# Editing a minibinder against a phage tail tube protein

The target is the major tail tube protein of a phage from Sporomusaceae.

Target sequence: MAKNEIPELLQDFRVYESGSSDVKGIVDAQLPSLEALTETVKGAGIGGEYDAPVTGHYKSMTLGLKYRTITDFLLGLSAPKVHELELRGGIQSQDGASGTIRTIPVRVATRCRPKKTDPGKFEVGAGSDASNEFEVTYLKITLDGADKIEIDKINYICVIDGVDYLAELREAIM

Starting binder: NLKKKLIKLQIKLAKQKFKFNAKFNKKQIKKVEKRIKKNKGDKKILKLIIKHLEEEIEEEKEDMEEQVKELEKKL

Here is the predicted structure of the unmutated complex.
Amino acid sequence: MAKNEIPELLQDFRVYESGSSDVKGIVDAQLPSLEALTETVKGAGIGGEYDAPVTGHYKSMTLGLKYRTITDFLLGLSAPKVHELELRGGIQSQDGASGTIRTIPVRVATRCRPKKTDPGKFEVGAGSDASNEFEVTYLKITLDGADKIEIDKINYICVIDGVDYLAELREAIM
Amino acid sequence: NLKKKLIKLQIKLAKQKFKFNAKFNKKQIKKVEKRIKKNKGDKKILKLIIKHLEEEIEEEKEDMEEQVKELEKKL
């Protein structure tokens, strides 16, 4: 995203399973929060204890998908296996110099496992508000064709804006 | 009836999801324990990772048990 671009809103998005299979019926997606693991630090020179974040290591990462109603896609994503899900969207953006509007592509790639499936309500004339909740072990976010975040909890990868925060750990545990 | 059969299926699926996820996390714990035993890497960080994975299993168990209890009330 260019330095003088002004992002305004998410225009639309779609979810794909295994790179090409469009998951239909999704109305909302909740991206994972990134919360660091912490270590309690105690020492003679410290007037108490504090929680220090452990660089490049994160707590549970959760992806949520909401559906208008129960679908075959909701039920298929409930299967107890690793799913590869990619969210593809566009952000409406204004060029600060020219005022021109363009769409900035956003990609969120995940490998995840289902934790909870809620088929929602059976109400005549209303949507069921069904949902899936997944545990995420791989997360990559690409903005305007550039990889911004890549986290792999299994293979000890944490790359943020091109900086590899776990390279030394990976070399030490090999 | 059909409503009760659906609830029983939801209970079965909730237990199957927990079982799969717990097995996955236990395999990761074993890999980390093996690295600690071989004196590879930072043992303090590796032990913290194990602690987090064990907490994840316990939290998911509690969540699954709560979900099952709520579903059983509907039978």

Every structure and effect described here comes from computer prediction, and none has been confirmed by experiment.

## The middle of helix 1

The first mutant combines Phe20Trp, Glu60Arg and Gln67Met, and ranks far lower than its parent, the starting design. In the parent, binder Phe20 rests against target Pro80, Lys81 and Arg113, Glu60 lies against target Lys115, and Gln67 only grazes the target. The mutant has no reliable predicted placement. Tryptophan may be too bulky here, but any of the edits could be responsible.

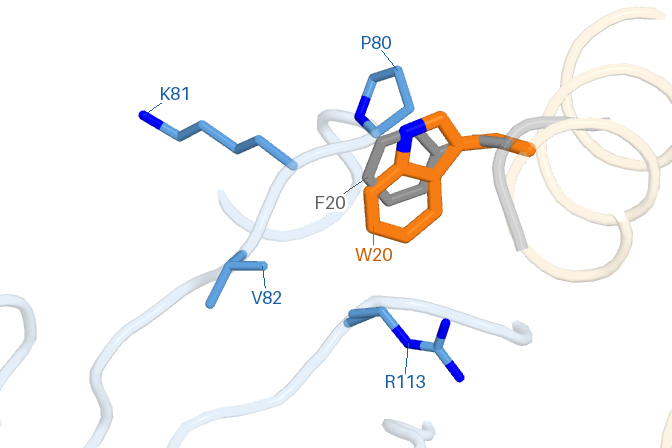
Phe20Trp beside target Pro80, Lys81, Val82 and Arg113, with the old side chain gray, the new one orange and target residues blue. In every panel, a dashed line is a polar contact in that particular model; the text counts only contacts that most of the models share.

With Phe24Gln, Arg35Leu and Gln67Trp, the ranking is essentially unchanged. Binder position 24 keeps its contact with target Arg113 but lets go of Ile154, and Leu35 still touches target Ile173 but gives up arginine's hydrogen bond to Tyr156. Meanwhile, Trp67 settles against target Lys116 and Asp118, and binder Asn25 gains a hydrogen bond to Arg113. Gains and losses may cancel, and the parent stays.

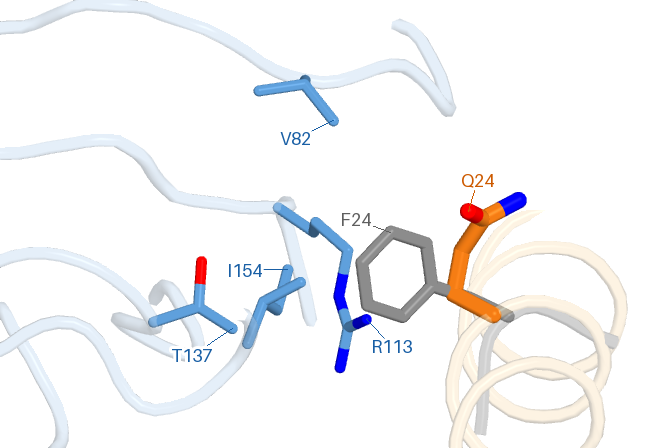
Phe24Gln with target Val82, Arg113, Thr137 and Ile154.

Phe20Met, Gln28Asn and Lys40Arg together are strongly disfavored by the calculation. They remove the binder's ring at position 20, shorten the side chain that reaches target Ile154, and replace a loop lysine lying against target Ile173 and Met174. No trustworthy complex emerges to show which change matters.

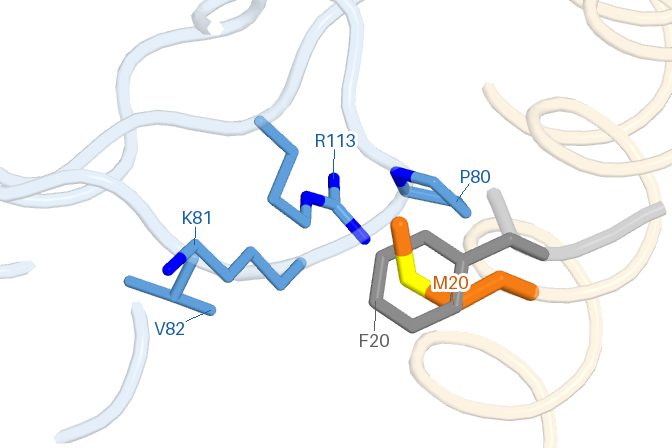
Phe20Met with target Pro80, Lys81, Val82 and Arg113.

Pairing Phe20Met with Gln28Ile and Lys40Glu also makes the modelled interaction much weaker, again without a dependable binding position. Methionine is the shared edit, and a flexible chain may cover target Pro80 less well than a flat ring. That remains a suspicion, since both mutants also replace binder Gln28 and Lys40.

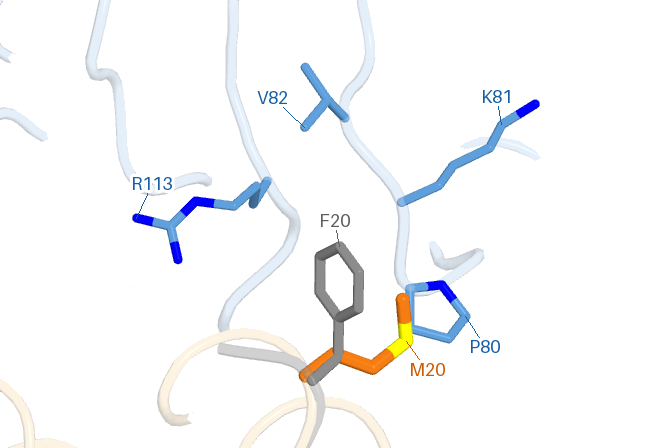
Phe20Met, with the mutant laid onto the earlier design's pose, beside target Pro80, Lys81, Val82 and Arg113.

Phe24Leu alone ranks far lower, and the binder can no longer be placed with confidence. The parent's ring lies against target Arg113 and Ile154, and leucine keeps the hydrophobic character while changing the shape. Fit may matter more than greasiness, although a ring is not essential in every context, given the earlier mutant with Gln24.

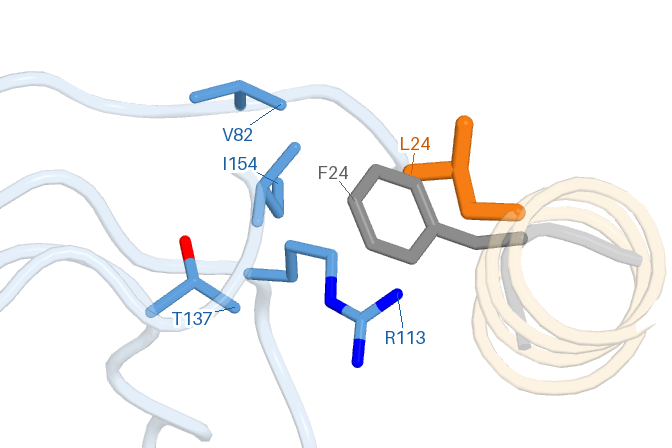
Phe24Leu with target Val82, Arg113, Thr137 and Ile154.

The calculation heavily disfavors Phe24Ala, Asp42Arg and Leu48Pro, which leave the complex uncertain. Alanine removes the ring beside target Arg113, arginine reverses a loop charge that only skims target Leu169, and proline enters helix 2 where leucine met target Leu37. Proline tends to break helices, so the binder's own fold may suffer too.

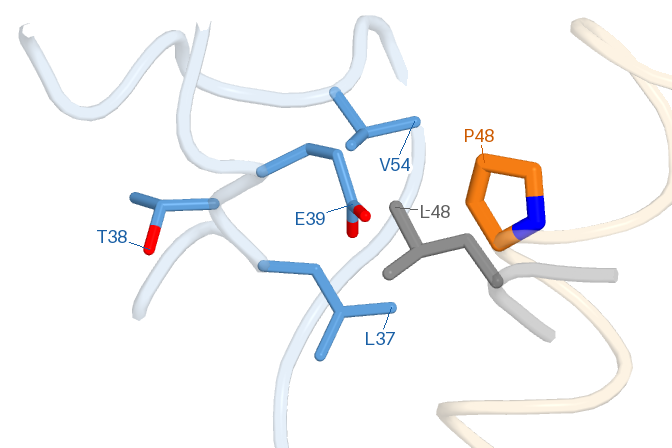
Leu48Pro with target Leu37, Thr38, Glu39 and Val54.

For Phe24Tyr, the modelled interaction is much weaker. The edit adds only a hydroxyl to the ring beside target Arg113 and Ile154, yet no convincing placement remains. The longer ring might crowd the site, but there are no reliable contacts to confirm this. The starting design is still the parent.

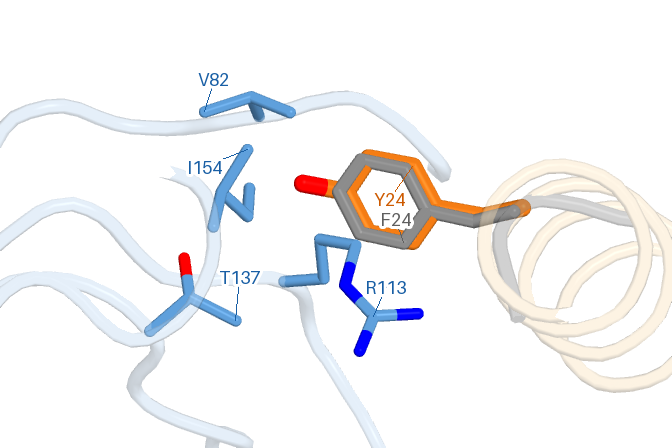
Phe24Tyr with target Val82, Arg113, Thr137 and Ile154.

## The two ends of helix 1

The mutant carrying Lys3Arg, Gln10Phe and Gln67Asn ranks far higher and becomes the parent. Where binder Gln10 only brushed target Pro119, phenylalanine nestles among Ile70, Leu74, Leu75 and Pro119. Arg3 reaches target Phe122, whereas lysine had no lasting contact, and Asn67 rests on target Lys116. Binder Ile7, Asn21 and Leu71 also gain packing against target Phe122, Arg113 and Pro119, respectively. Covering a hydrophobic patch with a ring is a plausible explanation, but the edits are not tested separately.

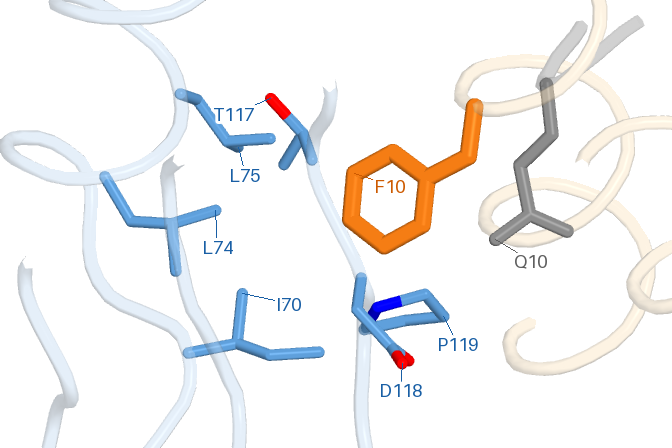
Gln10Phe with target Ile70, Leu74, Leu75, Thr117, Asp118 and Pro119.

Against this new parent, Phe20Gly, Arg35Leu and Lys44Trp rank far lower, with no credible complex. Glycine strips away the side chain facing target Pro80 and can loosen a helix. Leucine cannot hydrogen-bond to target Tyr156, and tryptophan cannot keep the salt bridge to target Glu39. Arg35Leu was tolerated in an earlier combination, which tentatively points to the other edits.

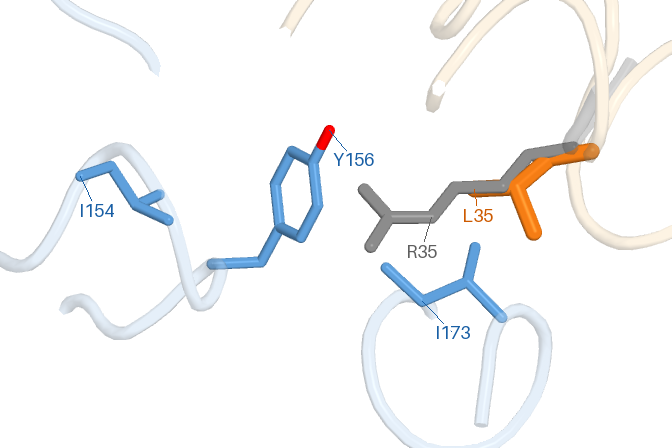
Arg35Leu with target Ile154, Tyr156 and Ile173.

## Helix 2 near target Glu39 and Val54

Leu48Glu is disfavored by the calculation. The parent's leucine sits only loosely by target Leu37, Thr38, Glu39 and Val54, while glutamate presses against Glu39. Bringing two acidic side chains together probably carries a cost. Binder His52 gains a hydrogen bond to the backbone of target Ser60, but Asn21 loses its packing on target Arg113. The edit is dropped.

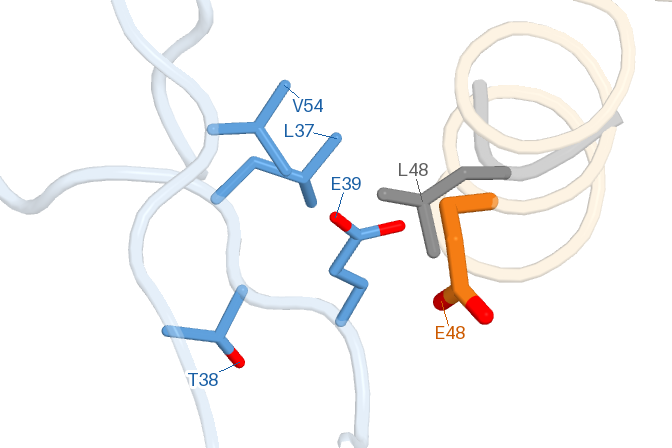
Leu48Glu with target Leu37, Thr38, Glu39 and Val54.

The modelled interaction gets weaker with Gln28Met, Ile45Leu and Asn67Thr, so the parent is kept. Met28 meets target Ile154 just as glutamine did. Leu45 stays on target His57 but trades Val54 for Leu169, and binder Ile49 also comes to touch His57. Thr67 draws back from target Lys116. Either lost contact could contribute, and this mutant cannot separate them.

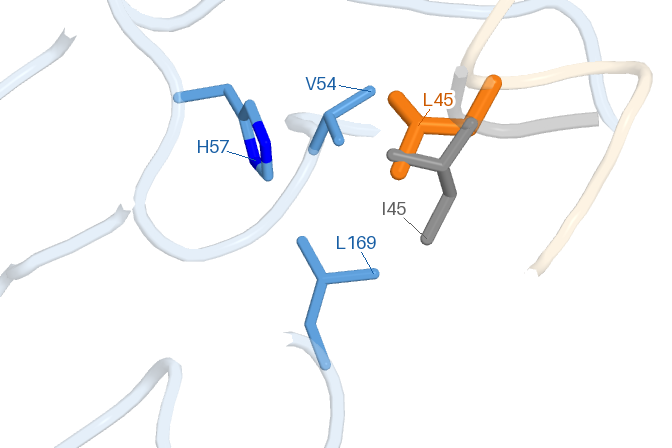
Ile45Leu with target Val54, His57 and Leu169.

## Around the target strand from Arg113 to Thr117

Lys17Leu, in helix 1, ranks higher and is carried forward. Lysine lay along target Pro114 and Lys115 and hydrogen-bonded to Thr117. Leucine gives up that bond but extends its packing to target Pro80 and Lys116, while binder Leu13 settles onto target Ser78 and Thr117. Binder Asn21 and Glu60 lose packing on target Arg113 and Lys115, respectively. The benefit may come from a closer fit, or from removing a positive charge beside a strand rich in basic residues.

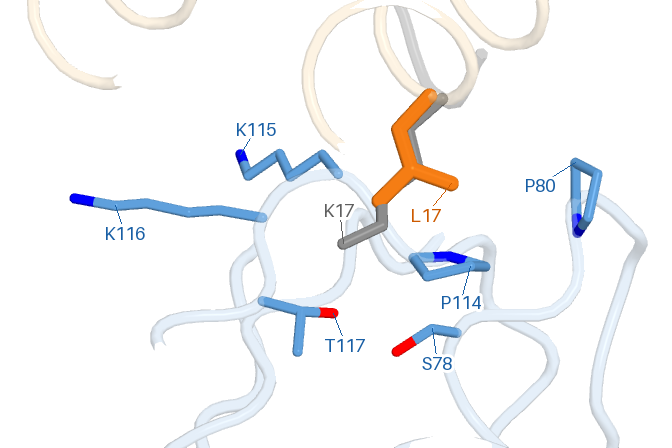
Lys17Leu with target Ser78, Pro80, Pro114, Lys115, Lys116 and Thr117.

Back on helix 2, Leu48Met leaves the ranking about level and is not kept. Methionine reaches target Val54 more firmly than leucine, and binder Glu56 forms a salt bridge with target Lys153. However, binder Arg3 and Ile7 come away from target Phe122, perhaps offsetting those gains. Unlike glutamate, methionine brings no negative charge toward target Glu39.

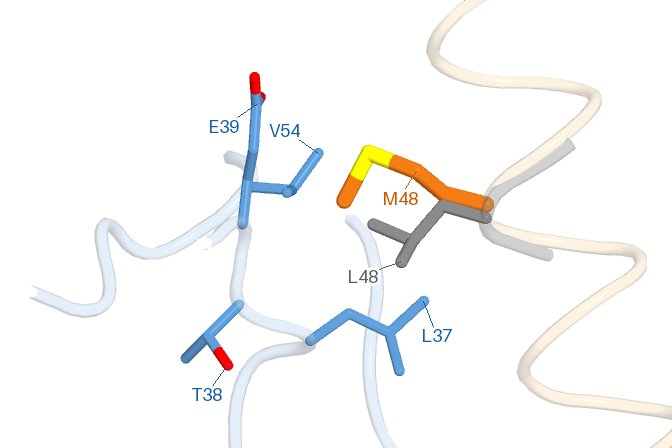
Leu48Met with target Leu37, Thr38, Glu39 and Val54.

The calculation favors Leu17Gln, Lys44Arg and Glu56Gln, and this mutant takes over as the parent. Gln17 keeps the packing on target Pro114 and hydrogen-bonds to Thr117 and the backbones of Ser78 and Lys116, all without a charge. Arg44 preserves the salt bridge to target Glu39. At position 56, a likely repulsion from target Glu135 becomes a hydrogen bond to it.

Elsewhere, binder Asn21 regains its packing on target Arg113, His52 meets target Lys59, and Leu13 leaves target Thr117. Both glutamines make chemical sense, but neither can be credited alone.

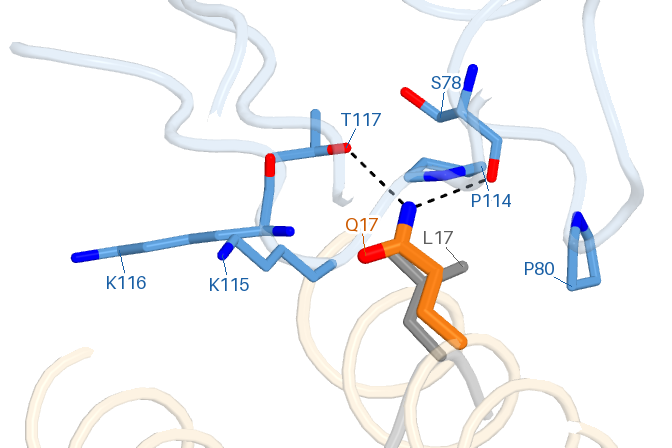
Leu17Gln with target Ser78, Pro80, Pro114, Lys115, Lys116 and Thr117.

Asn25Arg, in helix 1, ranks lower and is set aside. Asparagine only grazed target Arg113. Arginine forms a salt bridge with target Glu135, but also brings its positive charge close to Arg113, and binder Gln56 loses its hydrogen bond to Glu135. Those costs seem to outweigh both the bridge and new packing between binder Gln17 and target Lys115.

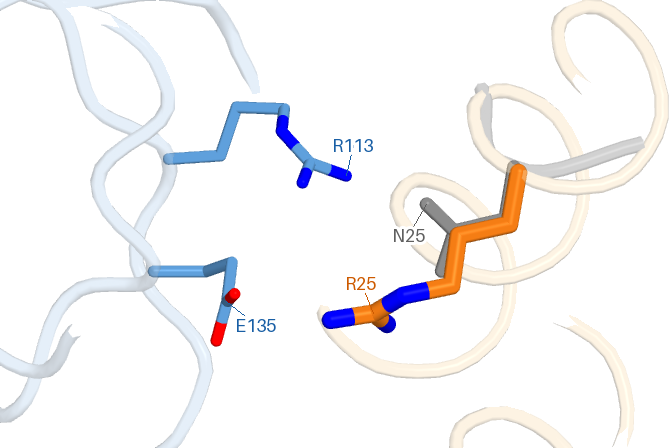
Asn25Arg with target Arg113 and Glu135.

## The whole interface

The best design carries Lys3Arg, Gln10Phe, Lys17Gln, Lys44Arg, Glu56Gln and Gln67Asn. It ranks far higher than the start, and its interface is predicted with confidence.

Final binder: NLRKKLIKLFIKLAKQQFKFNAKFNKKQIKKVEKRIKKNKGDKRILKLIIKHLEEQIEEEKEDMEENVKELEKKL

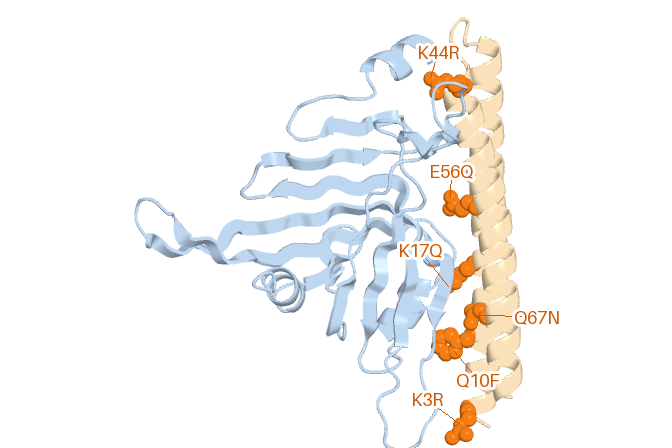
The whole final complex, with the target pale blue, the binder pale orange and side chains that differ from the start as orange spheres.

Along binder helix 1, the predictions favor Phe10 on the target's hydrophobic patch of Ile70, Leu74, Leu75 and Pro119, with Arg3 against Phe122, although these edits were only assessed as part of a group. Position 17 does better uncharged, with leucine packing near target Pro114 or glutamine hydrogen-bonding around it. Phe20 and Phe24 flank target Arg113 and are best kept. Every mutant replacing Phe20 ranks far lower, though always with other edits, and leucine or tyrosine at 24 is enough for a large drop. Binder Asn21 and Arg35 supply hydrogen bonds to target Arg113 and Tyr156.

On helix 2, the favored design has a positive side chain at 44 for target Glu39, isoleucine at 45 against Val54 and His57, an uncharged hydrophobic residue at 48, and a neutral amide at 56 for Glu135. The calculations argue against placing like charges together, as with glutamate at 48 beside target Glu39 or arginine at 25 beside target Arg113, even when the same edit adds a salt bridge or hydrogen bond.